A leucine on one of the target's helices marked the site, lying where the binder's first and third helices both reached it. The target was a polymerase nucleotidyl transferase domain-containing protein from Nitrospirota, and the binder a 73-residue minibinder. All structures and outcomes here were predicted by a model, and none was measured.

Target sequence: MDLALTEKEGNLKYFRVNKNSSLFPELKGLIAKSLGLPGALKSVLSAAEAKTAFIYGPYTGNASLPSLDLFVVTDSNHIRKNLDDIEKRFGREIHLLMMNTSEYRAKKKSGERRLKKLLNAKKILLIGRL

Starting binder: SREKMRRAMRTAYEYGKPGIPLLYNASEKTIHRFFEERRDDLAKLLPGLSDEEVDELVFFFAVVTIEYLKENQ

Here is the predicted structure of the unmutated complex.
Amino acid sequence: MDLALTEKEGNLKYFRVNKNSSLFPELKGLIAKSLGLPGALKSVLSAAEAKTAFIYGPYTGNASLPSLDLFVVTDSNHIRKNLDDIEKRFGREIHLLMMNTSEYRAKKKSGERRLKKLLNAKKILLIGRL
Amino acid sequence: SREKMRRAMRTAYEYGKPGIPLLYNASEKTIHRFFEERRDDLAKLLPGLSDEEVDELVFFFAVVTIEYLKENQ
Repeated sequence: MDLALTEKEGNLKYFRVNKNSSLFPELKGLIAKSLGLPGALKSVLSAAEAKTAFIYGPYTGNASLPSLDLFVVTDSNHIRKNLDDIEKRFGREIHLLMMNTSEYRAKKKSGERRLKKLLNAKKILLIGRL
Repeated sequence: SREKMRRAMRTAYEYGKPGIPLLYNASEKTIHRFFEERRDDLAKLLPGLSDEEVDELVFFFAVVTIEYLKENQ
């Protein structure tokens, strides 16, 4: 059973996916299980109008870990409750590091060492730009 | 066979699973590179697959991931 269809152009051989394979929806379901948590976090954080948000720390090297570290820049007071709901839904602990927009702007402008290190570390970007 | 490839696909998924969330906001180029970089490790984990079958599986993972992200962003 072919996962891919091969095509030739002159002497070149290249692939395209066989979407009629029964394995296509099966793999898509597995991928959805892995990418569902970042998607849910982005949705909640977008609704809270977060300016910047990303996952950092050991989870970025091993997404099988039971906890993740989340950095959020927001002026919202209600974000923890929505994160608690995500923790229950996905069975993972979320360690939140939060700043308001004024604090973020000031520390970024001053080059505060801890924030600078955090912004240069491996991360999964959810909201905004670095 | 289909069942052989299904088992290979699940083995490859478990190998890649710790890193797949990193692809959430990645470009298509980055997604392809992620799975291509792991090609030789996957070949070692899947001795029953030919080199062509491993290449097909690597490509399949990348495209399915890209398709999922297009539909869900």

That leucine, L35, shared a hydrophobic surface with target L23, L27, L30 and I31. Each mutant was compared with the parent, the best design at that point. Mutated residues always belong to the binder.

The first mutant combined P18→G and F59→N. P18 had rested on target N62 and shared a backbone hydrogen bond with A63, while F59 had covered target A4, F15, R16 and V17. The pair made predicted binding stronger and was kept. G18 preserved the hydrogen bond, and N59 only grazed target V17. A small residue may suit the close approach to the A63 loop, though neither mutation was isolated.

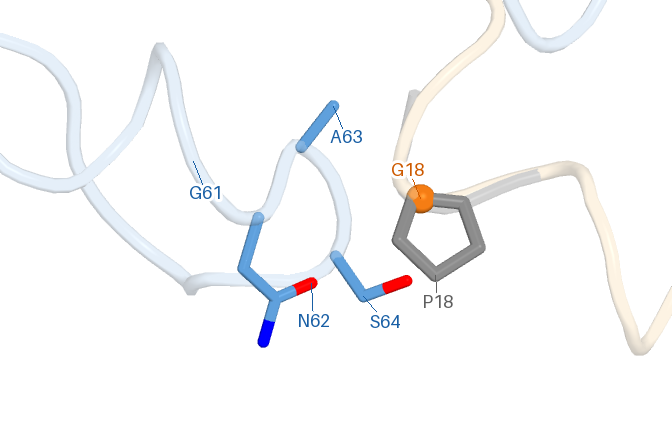
P18→G beside target N62 and A63, with the old side chain gray, the new one orange and target residues blue. Only one of the repeated predictions is pictured each time, with dashes for its possible hydrogen bonds; the text goes by what most predictions agree on, which may be fewer bonds.

Next came M5→L, K17→E and L22→V. M5 had touched target L3 and L23, K17 had brushed S34, A63 and S64, and L22 had met T60 and I124. Introducing them greatly decreased predicted affinity, and the parent stayed. No reliable binding pose emerged, so contacts could not explain the loss.

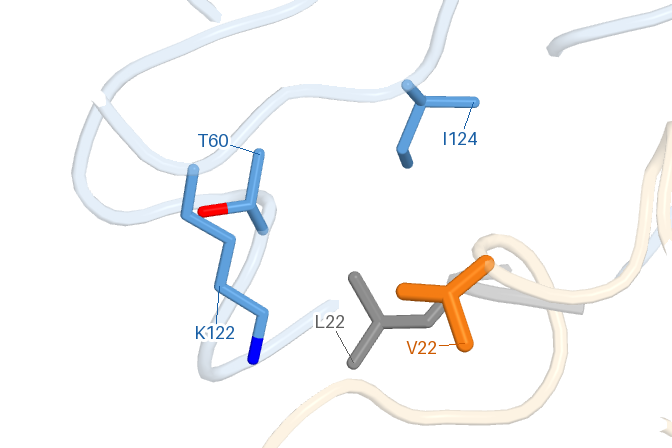
L22→V near target T60, K122 and I124.

R2→E, Y24→F and F60→L followed. R2 had touched target M1; Y24 had lain among P38, G39, K42, I124 and L126; F60 had spanned target L3, V17, L23, F24 and L27. This mutant was expected to bind more avidly and became the parent. E2 hydrogen-bonded to target S22, binder F24 added L35, and L60 retained only L3 and L27. Losing the hydroxyl may have suited a largely nonpolar pocket, but the gain belonged to the set.

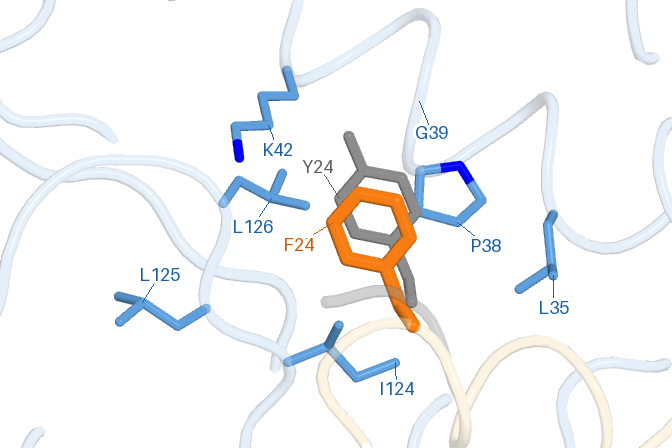
Y24→F among target L35, P38, K42, I124 and L126.

K17→R, I20→T and P21→F altered the first helix. K17 had skimmed target S34, A63 and S64, I20 had covered I31, S34 and L35, and P21 had met S34 and A63. The mutations made modelled binding much weaker and were dropped. Without a dependable pose, lost hydrophobic packing or crowding by phenylalanine remained guesses.

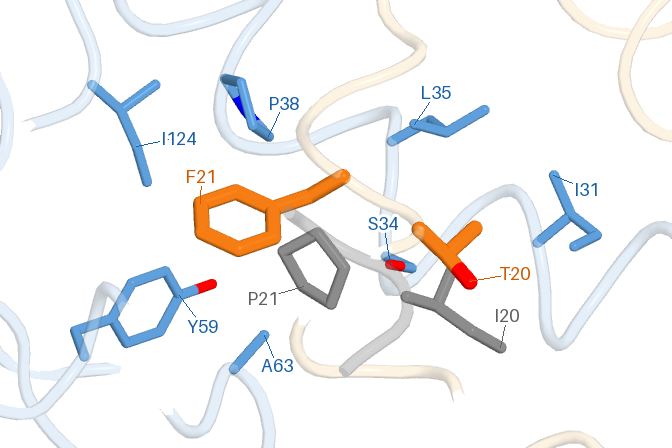
P21→F and I20→T near target I31, S34, L35 and A63.

M9→N and E71→D replaced a methionine lying on target L23, E26 and L27 and a glutamate salt-bridged to K28. Introducing them sharply decreased computed affinity, and neither was kept. N9 only hydrogen-bonded to target E26, D71 held no steady contact, and binder R6 lost its packing. Asparagine probably left the leucines uncovered, while aspartate seemed too short to reach the lysine.

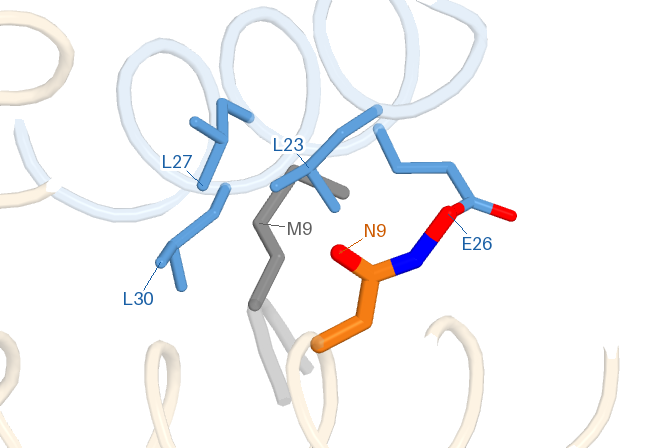
M9→N beside target L23, E26 and L27.

In M9→F, N59→I and Y68→N, the same methionine changed along with N59, on target F15, and Y68, on I31, A32 and L35. The mutant was predicted to bind far less avidly and was discarded. F9 shifted to target L27, L30 and I31, I59 grazed V17, and N68 kept the tyrosine's partners while hydrogen-bonding to the K28 backbone. The rigid ring at 9 may have disturbed the helix's seating, although any of these mutations could have contributed.

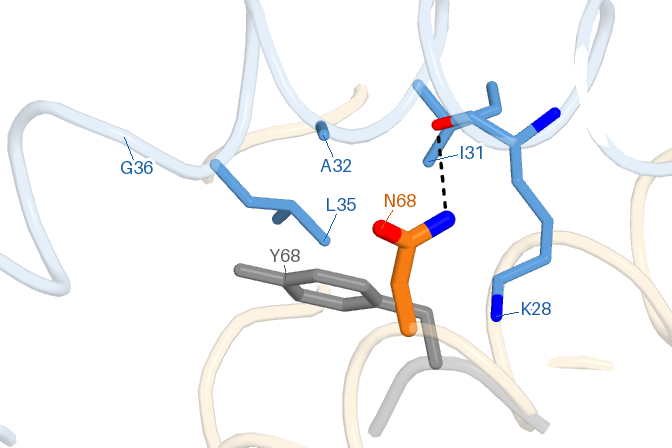
Y68→N near target K28, I31, A32 and L35.

R6→K was paired with N59→L. R6 had hydrogen-bonded to target S22, leaned on L23 and salt-bridged E26; N59 had touched F15. They made predicted binding about the same, so the parent stood. K6 held target S22 and L23 without the salt bridge, and L59 moved to V17. That bridge looked dispensable, perhaps because binder R10 also paired with E26.

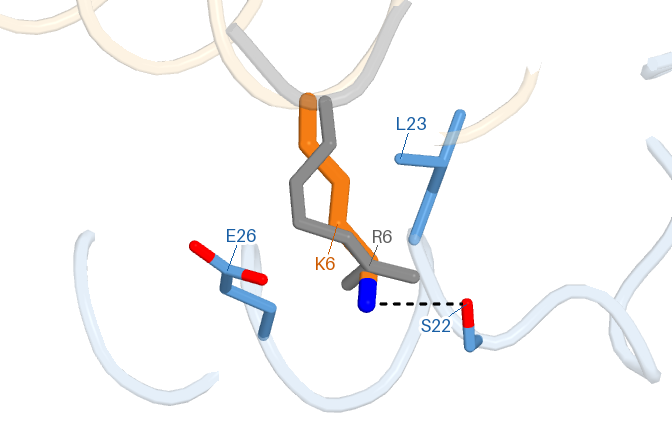
R6→K beside target S22, L23 and E26.

R10→Y and L22→E changed that other partner of target E26 and the leucine on T60 and I124. Introducing them left modelled affinity essentially unchanged, and neither was adopted. Y10 hydrogen-bonded to target E26 and lay against L30, while E22 salt-bridged K122. The new interactions plausibly just balanced those given up.

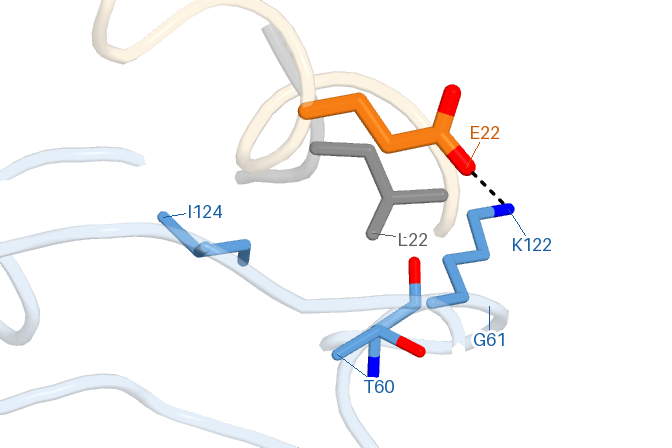
L22→E near target T60, K122 and I124.

G18→Y and E67→M replaced the glycine bonded to target A63 and a glutamate that bridged to K19 and touched target F24. This mutant was expected to bind much less avidly and was set aside. Y18 rested on target A63 and S64 without the backbone bond, and M67 kept its neighbours without the charge pairing. Either lost polar interaction might have mattered.

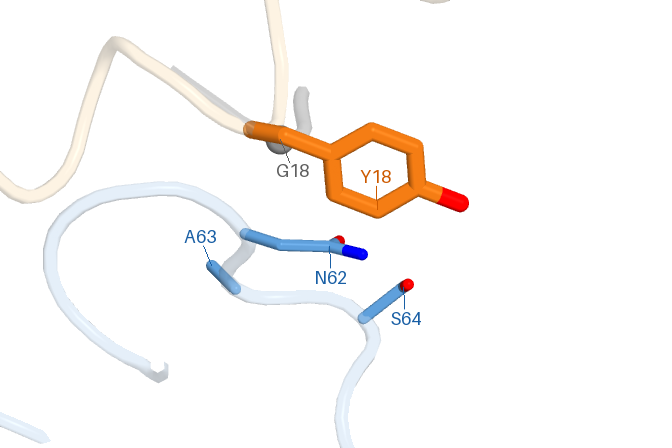
G18→Y beside target N62, A63 and S64.

L22→Q came with S27→D. L22 had touched target T60 and I124, whereas S27, in a binder loop, had no stable partner. The mutations made computed binding stronger, and both passed into the parent. Q22 hydrogen-bonded to the target's T60 backbone and lay against K122. Glutamine can donate a side-chain hydrogen bond, unlike leucine, valine or glutamate, which may explain the gain. D27 held no steady contact, but an indirect contribution remained possible.

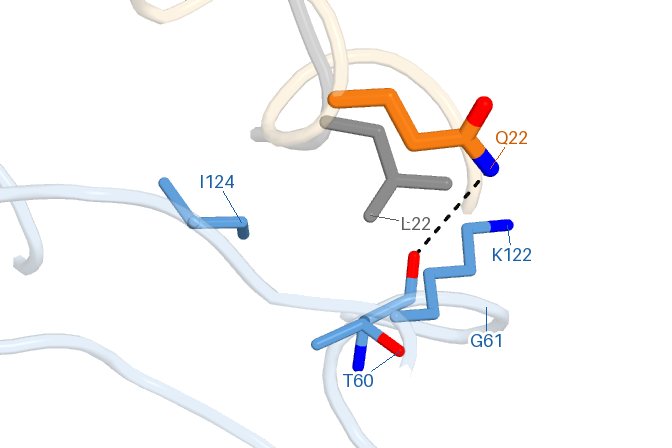
L22→Q near target T60, G61 and K122.

E67→L, L69→N and E71→F altered the third helix, where the glutamates had paired with target K19 and K28 and L69 had touched L35. Introducing them greatly decreased predicted affinity, and they were dropped. L67 and F71 found no steady partners, N69 scarcely reached target L35, and binder N25 lost its hydrogen bond to the L125 backbone. Removing charge pairs and hydrophobic cover together probably loosened the wider interface.

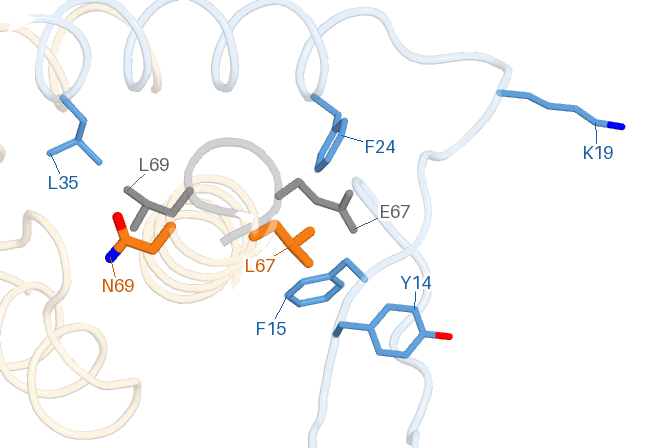
E67→L and L69→N near target K19, F24 and L35.

N25→V, N59→I and T65→W changed residues that had, respectively, bonded to the target's L125 backbone, touched F15, and brushed I31 and L35. The mutant was modelled to bind far less avidly and was not retained. No trustworthy pose showed why, though valine cannot make asparagine's side-chain hydrogen bonds and tryptophan may have been too bulky.

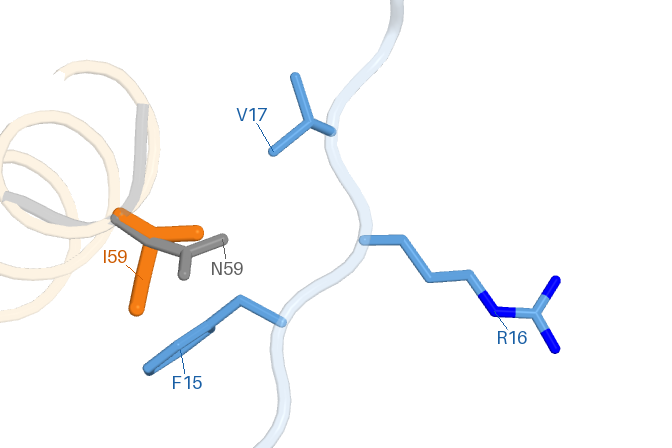
N59→I near target F15, R16 and V17, with the mutant laid onto the parent's pose.

L60→Q, V64→A and E71→M came next. L60 had touched target L27, V64 had sat on target F24, L27 and K28, and E71 had bridged to K28. They made little difference to predicted binding, and the parent stayed. Q60 met target V17, A64 kept the valine's partners, and M71 grazed K28. Neither hydrophobic bulk at 60 nor the salt bridge at 71 appeared essential.

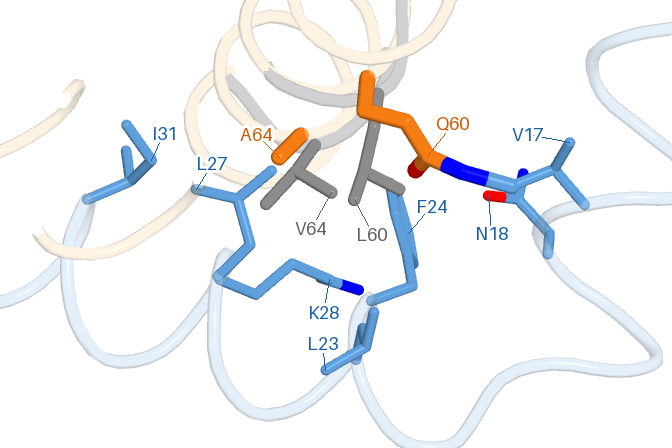
V64→A and L60→Q near target V17, F24, L27 and K28.

R6→F and Y13→I replaced the arginine on target S22, L23 and E26 and a tyrosine hydrogen-bonded to S34 and the L30 backbone. Introducing them steeply decreased expected affinity, so both were discarded. F6 merely leaned on target E26 and I13 on L30, while binder R10 lost its salt bridge. Nonpolar replacements probably dismantled the polar network along the first helix.

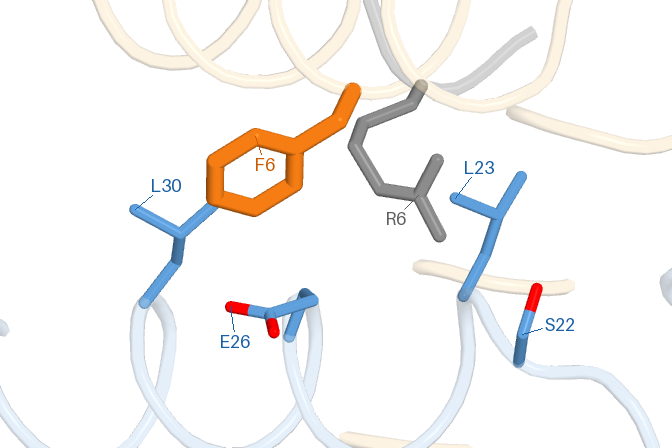
R6→F beside target S22, L23 and E26.

F24→Y and L60→F restored starting residues. Binder F24 had occupied the pocket running from target L35 to L126, and L60 had touched L27. This mutant was predicted to bind much less avidly, and the parent stood. Y24 lacked the target I124 contact, while F60 spread again over target L3, V17, L23, F24 and L27. Broader contact was no guarantee of benefit; the hydroxyl, the larger side chain at 60, or both may have fitted poorly.

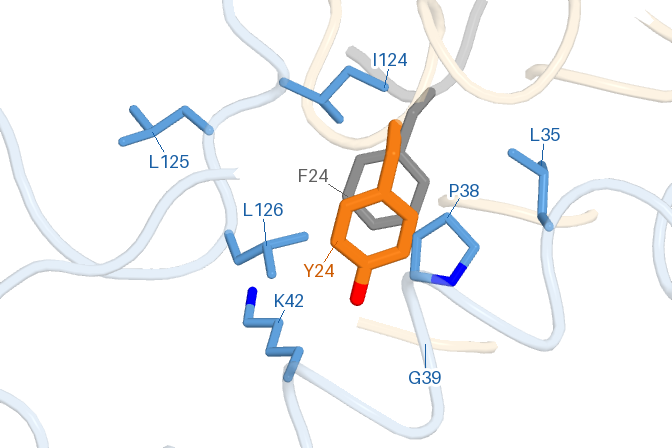
F24→Y among target L35, P38, K42, I124 and L126.

E2→R and E67→R reversed the charges of glutamates that had engaged target S22, and target K19 and F24, respectively. The pair made computed binding much the same and was not kept. R2 only brushed S22, and R67 stayed on target F24 without the salt bridge. This suggested that neither acid was essential, and that the earlier loss with G18→Y and E67→M owed more to position 18.

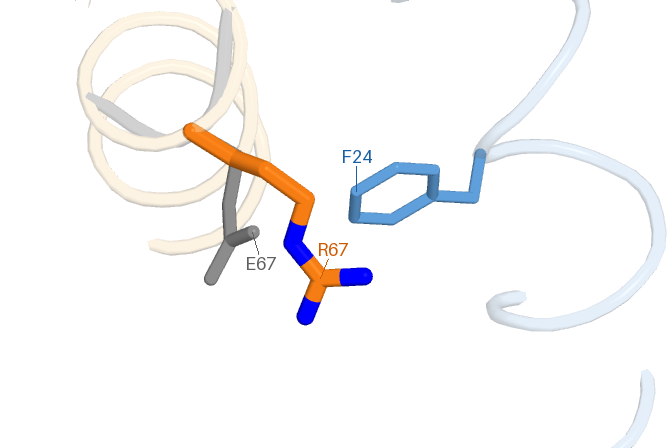
E67→R beside target F24, with the old binder laid onto the new pose.

E2→Q and R6→S replaced residues hydrogen-bonded to target S22, with R6 also holding L23 and E26. Introducing them left predicted affinity about unchanged, and the parent remained. Q2 grazed target L23, and S6 hydrogen-bonded to E26. Like lysine, serine may have supplied enough polarity at position 6.

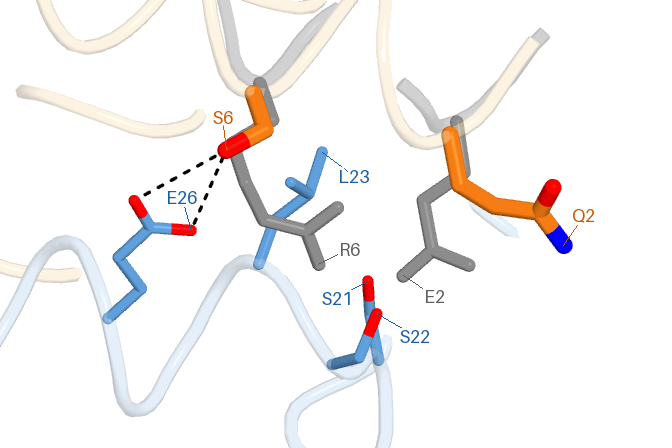
R6→S and E2→Q near target S22, L23 and E26.

The best design carried R2→E, P18→G, L22→Q, Y24→F, S27→D, F59→N and F60→L. It was predicted to bind far better than the start, with a confidently modelled interface.

Final binder: SEEKMRRAMRTAYEYGKGGIPQLFNADEKTIHRFFEERRDDLAKLLPGLSDEEVDELVNLFAVVTIEYLKENQ

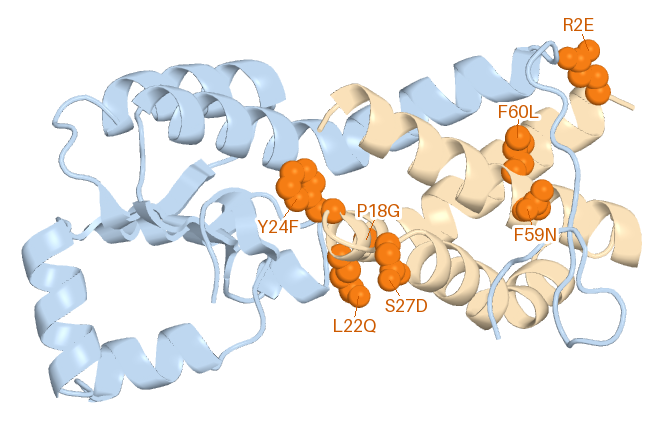
The final complex, with the target pale blue, the binder pale orange and side chains that differ from the start as orange spheres.

The predictions favored hydrophobic cover of the target's helical surface: binder M9 over L23 and L27, binder I20, Y68 and L69 around L35, and phenylalanine at 24 reaching I124 and L126. Around that core they favored hydrogen bonds to the target backbone, from Y13 to L30, G18 to A63, Q22 to T60 and N25 to L125. Because mutations came in groups, these individual assignments remained inferences.

Binder position 6 appeared to want a polar side chain near target E26, and the favored designs had residues smaller than phenylalanine at 59 and 60. Positions 2, 10, 64, 67 and 71 tolerated some substitution. The predictions disfavored mutants carrying asparagine or phenylalanine at 9, a bulky residue at 18, nonpolar residues at both 6 and 13, or tyrosine at 24 with phenylalanine at 60, as well as the joint loss of E67, L69 and E71.